# Exploring a nanobody interface with CutA

The target is the bacterial divalent-cation tolerance protein CutA.

Target sequence: MLPAFQPTMACVTVPDLETGRRLAAVILQNRLAACVNIIPGLESHYWWEGKIDSAQELLLLIKTSATRLGELERCVKSNHPYQTPEFITFEIDSGSKEYLGWIAENVASTPLT

Starting nanobody, numbered sequentially along its chain: EVQLVESGGGLVKPGGSLRLSCAASGFTVSSYLMAWFRQAPGKEREFVSKIYKWGSTKYADSVKGRFTISRDNAKNSLYLQMNSLRAEDTAVYYCARIDMYKPRKKVIWGQGTLVTVSS

In silico complex, binder last:
């Protein structure tokens, strides 16, 4: 009986494409995610020092597992230009067995070979 | 309490070298974006160099190839090695910690150290 796998999506915002590409590479090279989508065209509206401010950003959608979230968060914090980067997560309630299995195979902390 | 204390400024001849130091307390330098800025008399403070948390560095065009930023995590210190100094490098040099938040930033400044390049 294999242990239950909890597929999880993490969301991280970045200020520019260069940052998004660098983070995606570091995350994937450390097997902390199976996939990182970089979505341009994000317009952020947020509170800053008592006023509403805005900025153009990009969104990273990171497909991973719950067991990797601790190390993923540390990786993002260490490699992000923001002092307090956005890092929020959502459990993946369901998906195709084949796709979720592929995520599981690619985020293992130890290579299966 | 967060503090940044610069040292190593002084008078140097054109073509000479100086090494600036910035001793940090109240935080770990490798956990922050650290930078050097300078301000010449009558001018606005300008960027010189920065070092990211992950170790990458960037330089103003006017100092590339002559200045080197570095840090020593054991001594919790930031450095600026300045070579081939020119009269235009005369300025008060400031160590800075840059806290970036949702592309806005807050900057913590040191008190500055004067560098004078003169014959």
């Amino acid at each position: 009986m294999l242990p239950a796998f909890q597929p999880t999506m993490a969301c991280v915002t970045v200020p520019d494409l260069e940052t998004g590409r660098r983070l995606a590479a570091v995350i994937l090279q450390n097997r902390l995610a199976a996939c990182v989508n970089i979505i341009p065209g994000l317009e952020s509206h947020y509170w800053w020092e008592g006023k509403i401010d805005s900025a153009q950003e990009l969104l990273l959608l990171i497909k991973t597992s719950a067991t990797r979230l601790g190390e993923l968060e540390r990786c993002v914090k260490s490699n992000h230009p923001y002092q307090t980067p956005e890092f929020i997560t959502f459990e993946i309630d369901s998906g195709s067995k084949e796709y979720l299995g592929w995520i599981a195979e690619n985020v293992a902390s130890t290579p299966l070979t | 309490e967060v503090q940044l204390v610069e040292s190593g400024g002084g008078l140097v001849k054109p073509g000479g070298s100086l090494r600036l130091s910035c001793a940090a307390s109240g935080f770990t330098v490798s956990s922050y974006l650290m930078a050097w800025f300078r301000q010449a008399p009558g001018k606005e403070r300008e960027f010189v160099s920065k070092i990211y948390k992950w170790g990458s560095t960037k330089y103003a065009d006017s100092v590339k190839g002559r200045f080197t930023i570095s840090r020593d995590n054991a001594k919790n210190s930031l450095y600026l090695q300045m070579n081939s100094l020119r009269a235009e490098d005369t300025a008060v040099y400031y160590c800075a910690r840059i806290d970036m938040y949702k592309p806005r930033k807050k900057v913590i400044w040191g008190q500055g150290t004067l560098v004078t390049v003169s014959s």

All structures here are computed, so every effect on binding is a prediction rather than a measurement.

## 1. R104T

Q: What does R104T do in the nanobody's CDR3 loop?

A: Predicted binding is about the same, and the starting sequence remains the working design. Arg104 lies against target Trp48 and forms a salt bridge with target Asp53. Thr104 cannot be placed reliably, so contacts do not explain the tolerance.

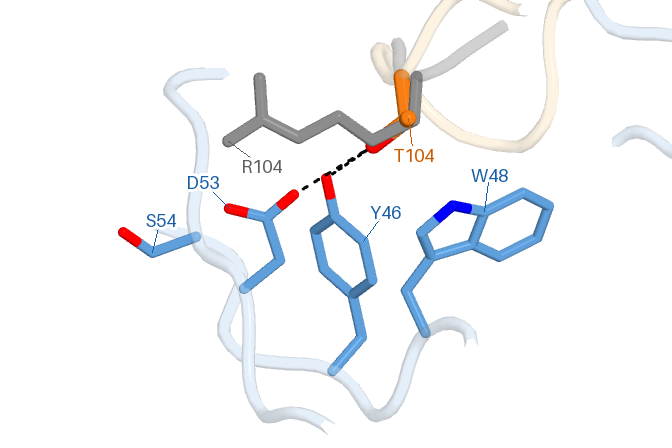
R104T, with the old side chain gray, the new one orange, and target Trp48 and Asp53 blue. Here and below, any dashes link polar atoms that lie close in one sampled model; some don't hold up in repeat predictions, and the text doesn't count them.

## 2. S31T+M100I

Q: How does S31T+M100I, spanning CDR1 and CDR3, fare?

A: It is predicted to bind better and becomes the working design. Binder position 31 still only grazes target Gln83. Ile100 keeps methionine's packing on target Tyr82 and backbone hydrogen bond to Gln83, but leaves Pro81. Binder Lys102 also gains contact with Tyr82. Neither change can be credited alone.

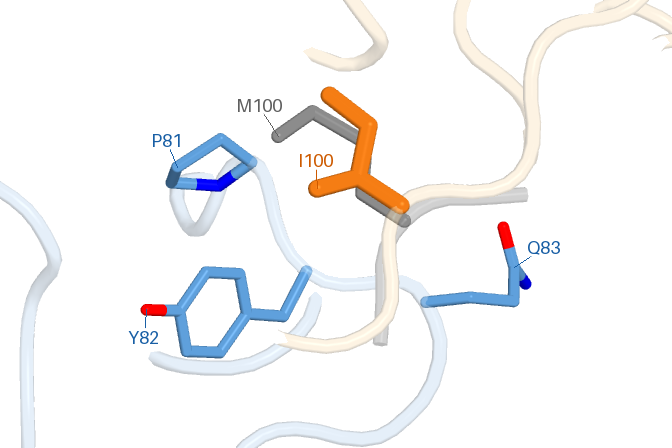
M100I beside target Pro81, Tyr82 and Gln83.

## 3. K53E

Q: What follows from K53E in CDR2?

A: The mutant is predicted to bind far worse. Lys53 hydrogen-bonds to the target backbone at Lys77, His80 and Tyr82. Glutamate, whose placement is uncertain, cannot donate such bonds to carbonyl oxygens, a likely reason.

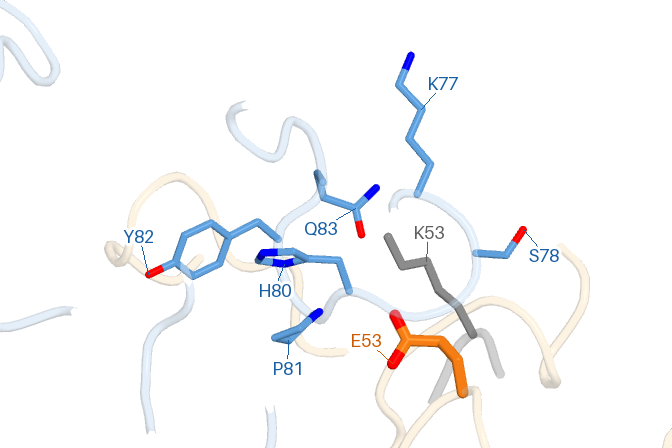
K53E near target Lys77, His80 and Tyr82.

## 4. D99G+R102 substitution: D99G+K102R

Q: What happens with D99G+K102R in CDR3?

A: This pair is predicted to bind more tightly, and both changes carry forward. Gly99, like aspartate, only brushes target Gln83. Arg102 keeps lysine's packing on target Tyr46, Glu57 and Tyr82 and its salt bridge to Glu57, adding a bridge to Glu86 and a backbone hydrogen bond to Tyr46. Binder Ile100 now reaches target Pro81. Arginine's broad charged group may suit the two glutamates, though glycine could also contribute.

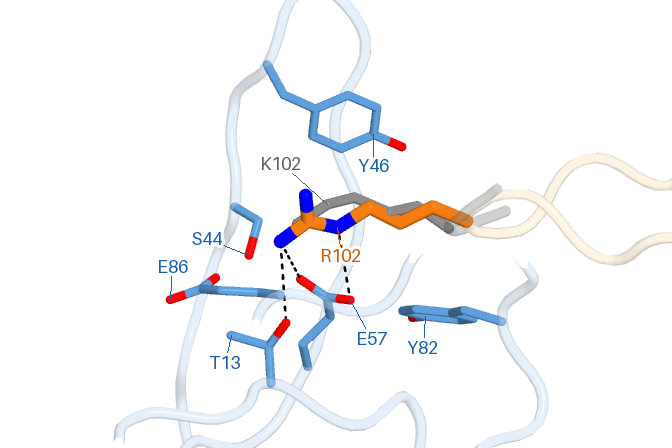
K102R among target Tyr46, Glu57, Tyr82 and Glu86.

## 5. G99V+R104N

Q: How does G99V+R104N compare with the working design?

A: It is predicted to bind worse. Val99 packs against target Gln83, while Asn104 stays on target Trp48 and trades the salt bridge for hydrogen bonds to Tyr46 and Asp53. Elsewhere, binder Thr31 loses a backbone hydrogen bond to Gln83, and binder Arg102 loses packing on target Glu57 and Tyr82. These losses may outweigh the gains.

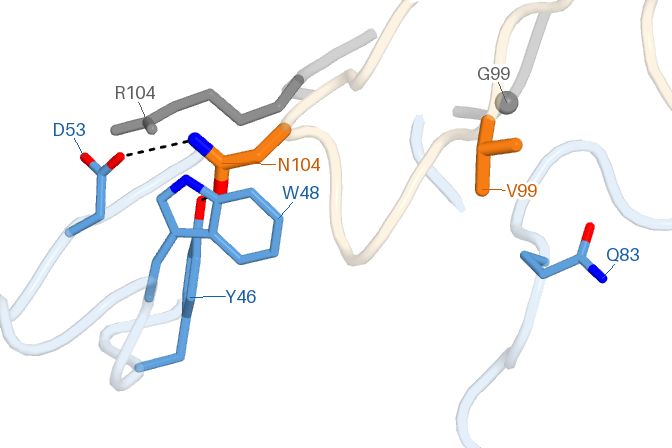
G99V+R104N with target Tyr46, Trp48, Asp53 and Gln83.

## 6. I100L+R102P

Q: What is the effect of I100L+R102P?

A: The nanobody is predicted to bind far more weakly. Neither new residue has a dependable position. Proline cannot reproduce arginine's salt bridges to target Glu57 and Glu86 and may distort CDR3, but leucine's share is unknown.

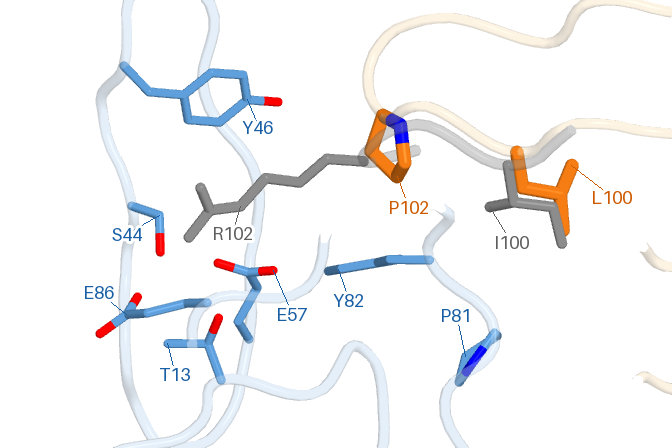
I100L+R102P laid onto the earlier design's pose, near target Glu57, Tyr82 and Glu86.

## 7. Y32H+R104M

Q: What about Y32H+R104M, in CDR1 and CDR3?

A: This mutant is predicted to bind much worse. His32 retains contact with target Gln83. Met104 keeps target Trp48 but loses the Asp53 salt bridge, and binder Lys106 leaves Trp48. Since R104T is tolerated in the starting design, the missing charge alone is a doubtful explanation.

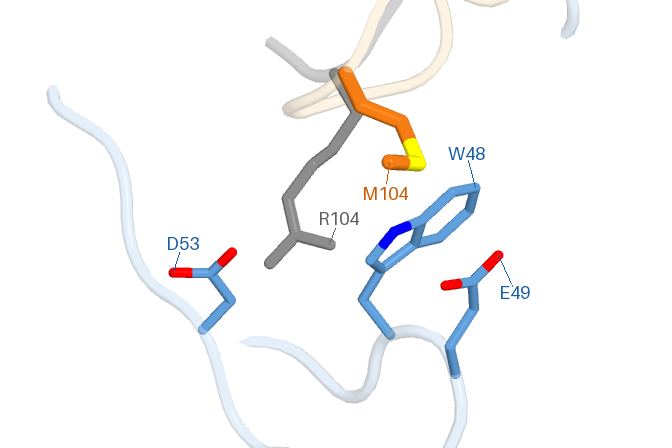
R104M beside target Trp48, Glu49 and Asp53.

## 8. I98L+R104Y

Q: Where does I98L+R104Y in CDR3 lead?

A: The result is predicted to bind far worse. Ile98 hardly meets target Gln83, whereas Arg104 engages target Trp48 and Asp53. Neither replacement is placed with confidence, leaving the cause open.

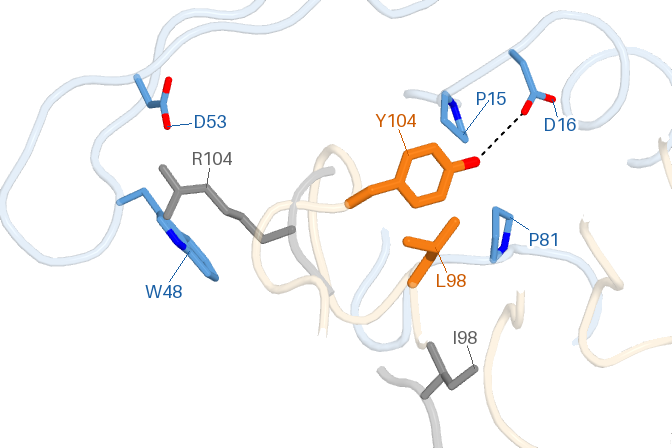
I98L+R104Y with target Trp48, Asp53 and Pro81.

## 9. I100Y+Y101F

Q: How does CDR3 respond to I100Y+Y101F?

A: The mutant is predicted to bind more weakly. Phe101 preserves tyrosine's contacts with target Trp48 and Gln83. Tyr100 holds target Tyr82 and the Gln83 backbone bond but loses Pro81. Binder Pro103 gains packing on target Tyr46, while binder Arg102 stops packing on target Tyr46 and Glu57, suggesting an unfavorable shift of the loop.

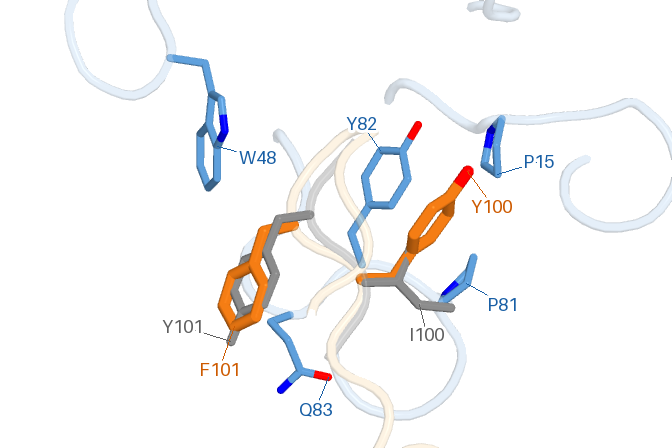
I100Y+Y101F near target Trp48, Pro81, Tyr82 and Gln83.

## 10. Y101Q+R104D

Q: What comes of Y101Q+R104D?

A: It is predicted to bind much more weakly. Both original residues rest on target Trp48, and their replacements have uncertain positions. Losing an aromatic ring and putting a negative charge near target Asp53 could each contribute.

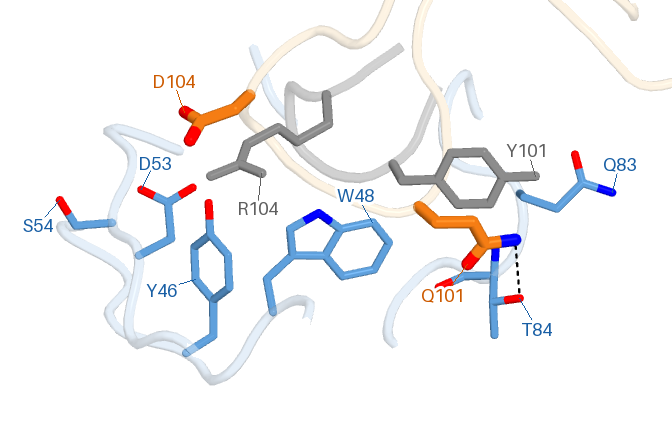
Y101Q+R104D with target Trp48, Asp53 and Gln83.

## 11. W54Y+I100H

Q: How does W54Y+I100H, in CDR2 and CDR3, perform?

A: The pair is predicted to bind far worse. Tyr54 keeps tryptophan's packing on target Arg22, Asn79, His80 and Pro81 and adds a hydrogen bond to Arg22. His100 retains target Tyr82 and Gln83 but loses Pro81. These modest differences do not explain so large a drop.

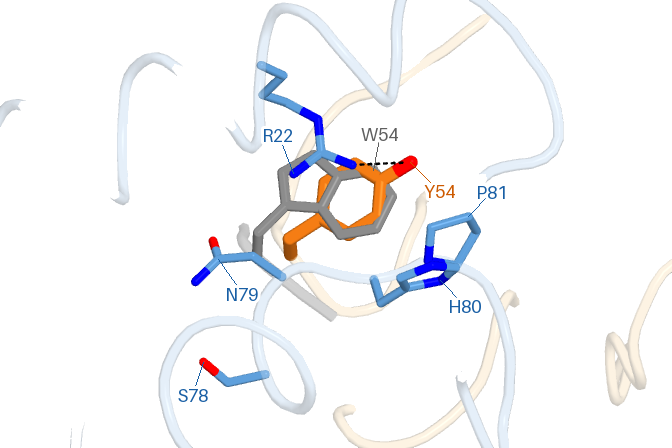
W54Y against target Arg22, Asn79, His80 and Pro81.

## 12. K53W

Q: What does K53W do?

A: With tryptophan here, the nanobody is predicted to bind much worse. The ring has no reliable placement, and probably cannot match lysine's slender reach to the target backbone at Lys77, His80 and Tyr82.

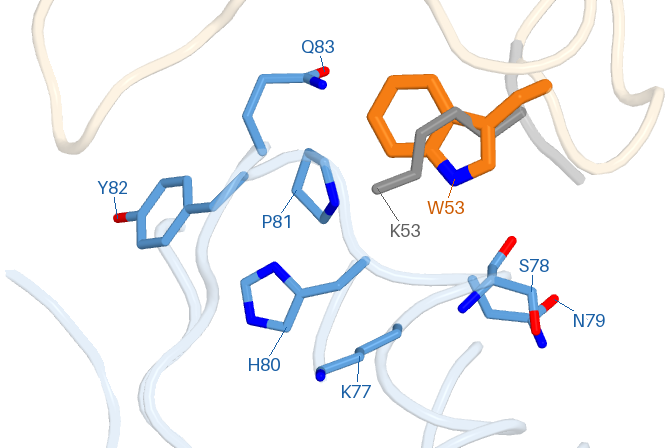
K53W near target Lys77, His80 and Tyr82.

## 13. K53T+W54D

Q: What happens when CDR2 carries K53T+W54D?

A: This version is predicted to bind far more weakly. Neither position is modelled with certainty. Threonine is probably too short for lysine's hydrogen bonds, and aspartate lacks the broad face that tryptophan lays against target His80 and Pro81.

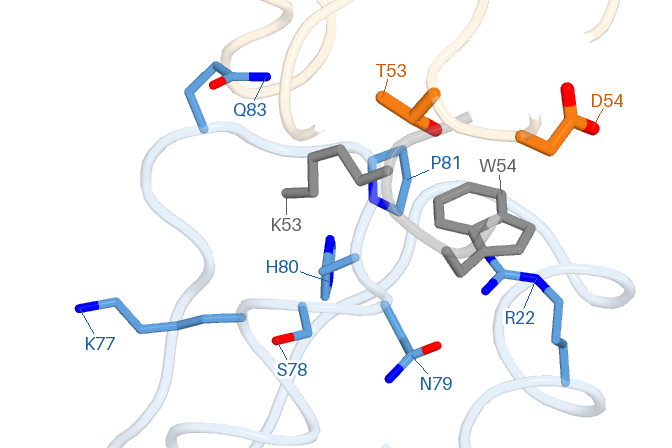
K53T+W54D with target Arg22, Lys77, His80 and Pro81.

## 14. G99N+R104G

Q: How does G99N+R104G turn out?

A: It is predicted to bind much worse. Gly104 has no side chain to offer target Trp48 or Asp53, and Asn99 adds bulk near target Gln83. Altered loop flexibility may matter, but both placements are uncertain.

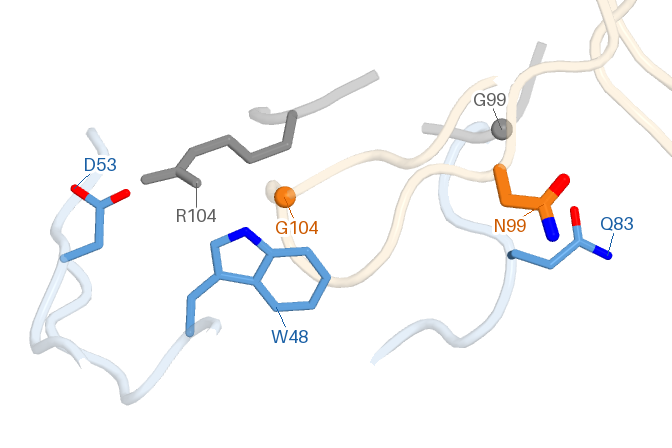
G99N+R104G near target Trp48, Asp53 and Gln83.

## 15. I100E+R104G

Q: And I100E+R104G?

A: This mutant is predicted to bind far worse. Neither replacement settles into a trustworthy pose. A charge may be costly where isoleucine covers target Pro81 and Tyr82, though its effect cannot be separated from glycine's.

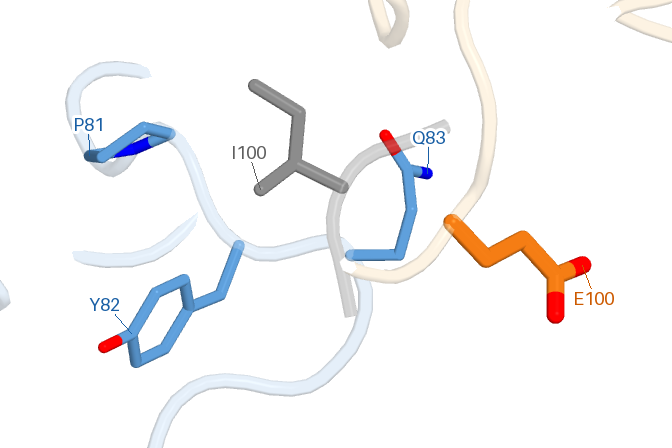
I100E laid onto the earlier design's pose, beside target Pro81, Tyr82 and Gln83.

## 16. G99R+R102K

Q: What results from G99R+R102K?

A: The combination is predicted to bind much more weakly. Arg99 packs on target Gln83, while binder Thr31 loses its hydrogen bond there. Lys102 keeps the salt bridges but not the packing on target Glu57 and Tyr82, suggesting that charge pairing alone is not enough.

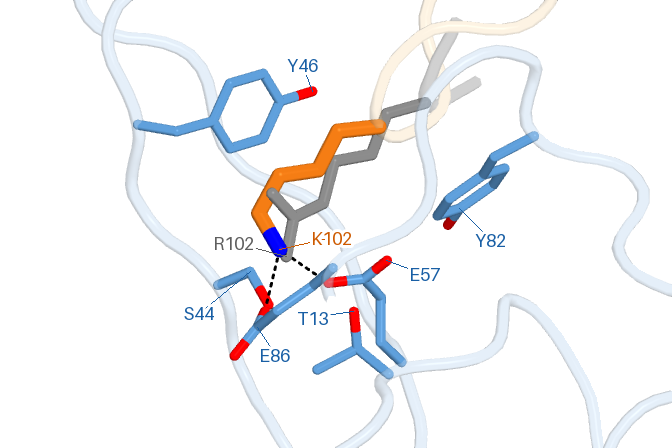
R102K among target Tyr46, Glu57, Tyr82 and Glu86.

## 17. Y32N+K106M

Q: How does Y32N+K106M, in CDR1 and CDR3, compare?

A: It is predicted to bind far worse. Asn32 swaps packing on target Gln83 for a hydrogen bond, and binder Thr31 loses its own bond there. Met106 stays against target Trp48 but gives up the salt bridge to Glu49. Either site could be responsible.

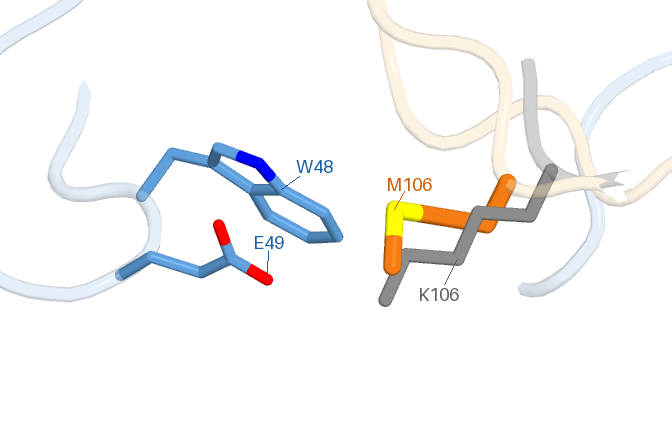
K106M beside target Trp48 and Glu49.

## 18. P103N

Q: What follows from P103N in CDR3?

A: The mutant is predicted to bind better and becomes the working design. Asn103 keeps proline's contact with target Ala55 and adds a hydrogen bond to the backbone of target Ser54. That bond, unavailable to proline's side chain, plausibly outweighs the loss of binder Ile100's contact with target Pro81 and binder Arg102's backbone bond to target Tyr46.

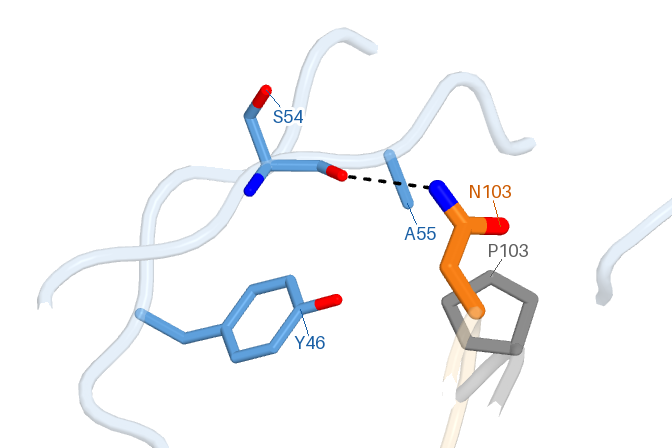
P103N near target Tyr46, Ser54 and Ala55.

## 19. K53S+R102P

Q: What is the effect of K53S+R102P?

A: This pair is predicted to bind far more weakly. Neither residue can be positioned reliably. Serine probably falls short of the target backbone that lysine reaches, and proline has no charge for target Glu57 and Glu86.

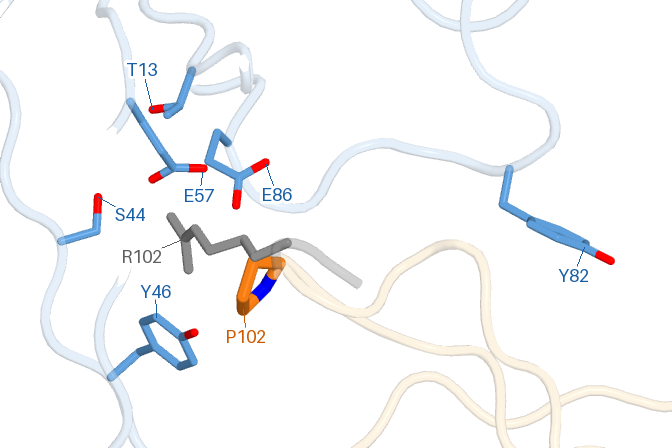
R102P among target Tyr46, Glu57, Tyr82 and Glu86.

## What CutA wants from a binder

The best design, S31T+D99G+M100I+K102R+P103N, is predicted to bind far better than the start, with moderate confidence in its modelled interface.

Final sequence: EVQLVESGGGLVKPGGSLRLSCAASGFTVSTYLMAWFRQAPGKEREFVSKIYKWGSTKYADSVKGRFTISRDNAKNSLYLQMNSLRAEDTAVYYCARIGIYRNRKKVIWGQGTLVTVSS

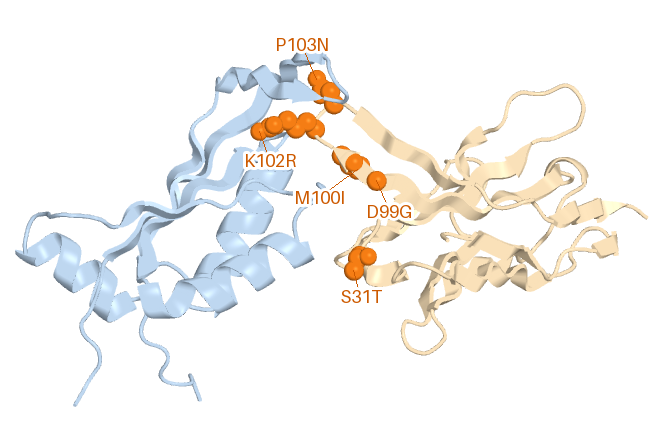
The final complex, with the target pale blue, the binder pale orange and side chains that differ from the start as orange spheres.

In CDR2, the predictions favor Lys53 as a long hydrogen-bond donor to the target backbone, with Trp54's broad ring beside it. In CDR1, they favor keeping Tyr32's ring and Thr31's backbone against target Gln83.

In CDR3, they favor small Gly99, hydrophobic Ile100 on target Tyr82, Arg102 bridging target Glu57 and Glu86, and polar Asn103 bonding to target Ser54. Of these, only Asn103 is tested alone. Binder Tyr101, Arg104 and Lys106 surround target Trp48, and the basic pair meets target Asp53 and Glu49, although threonine is tolerated at 104 in the starting design.

The predictions most directly discourage replacing binder Lys53. Paired changes also argue, less specifically, against proline at binder position 102, bulk at 99, polar or aromatic residues at 100, and shrinking or removing the rings at 32, 54 and 101.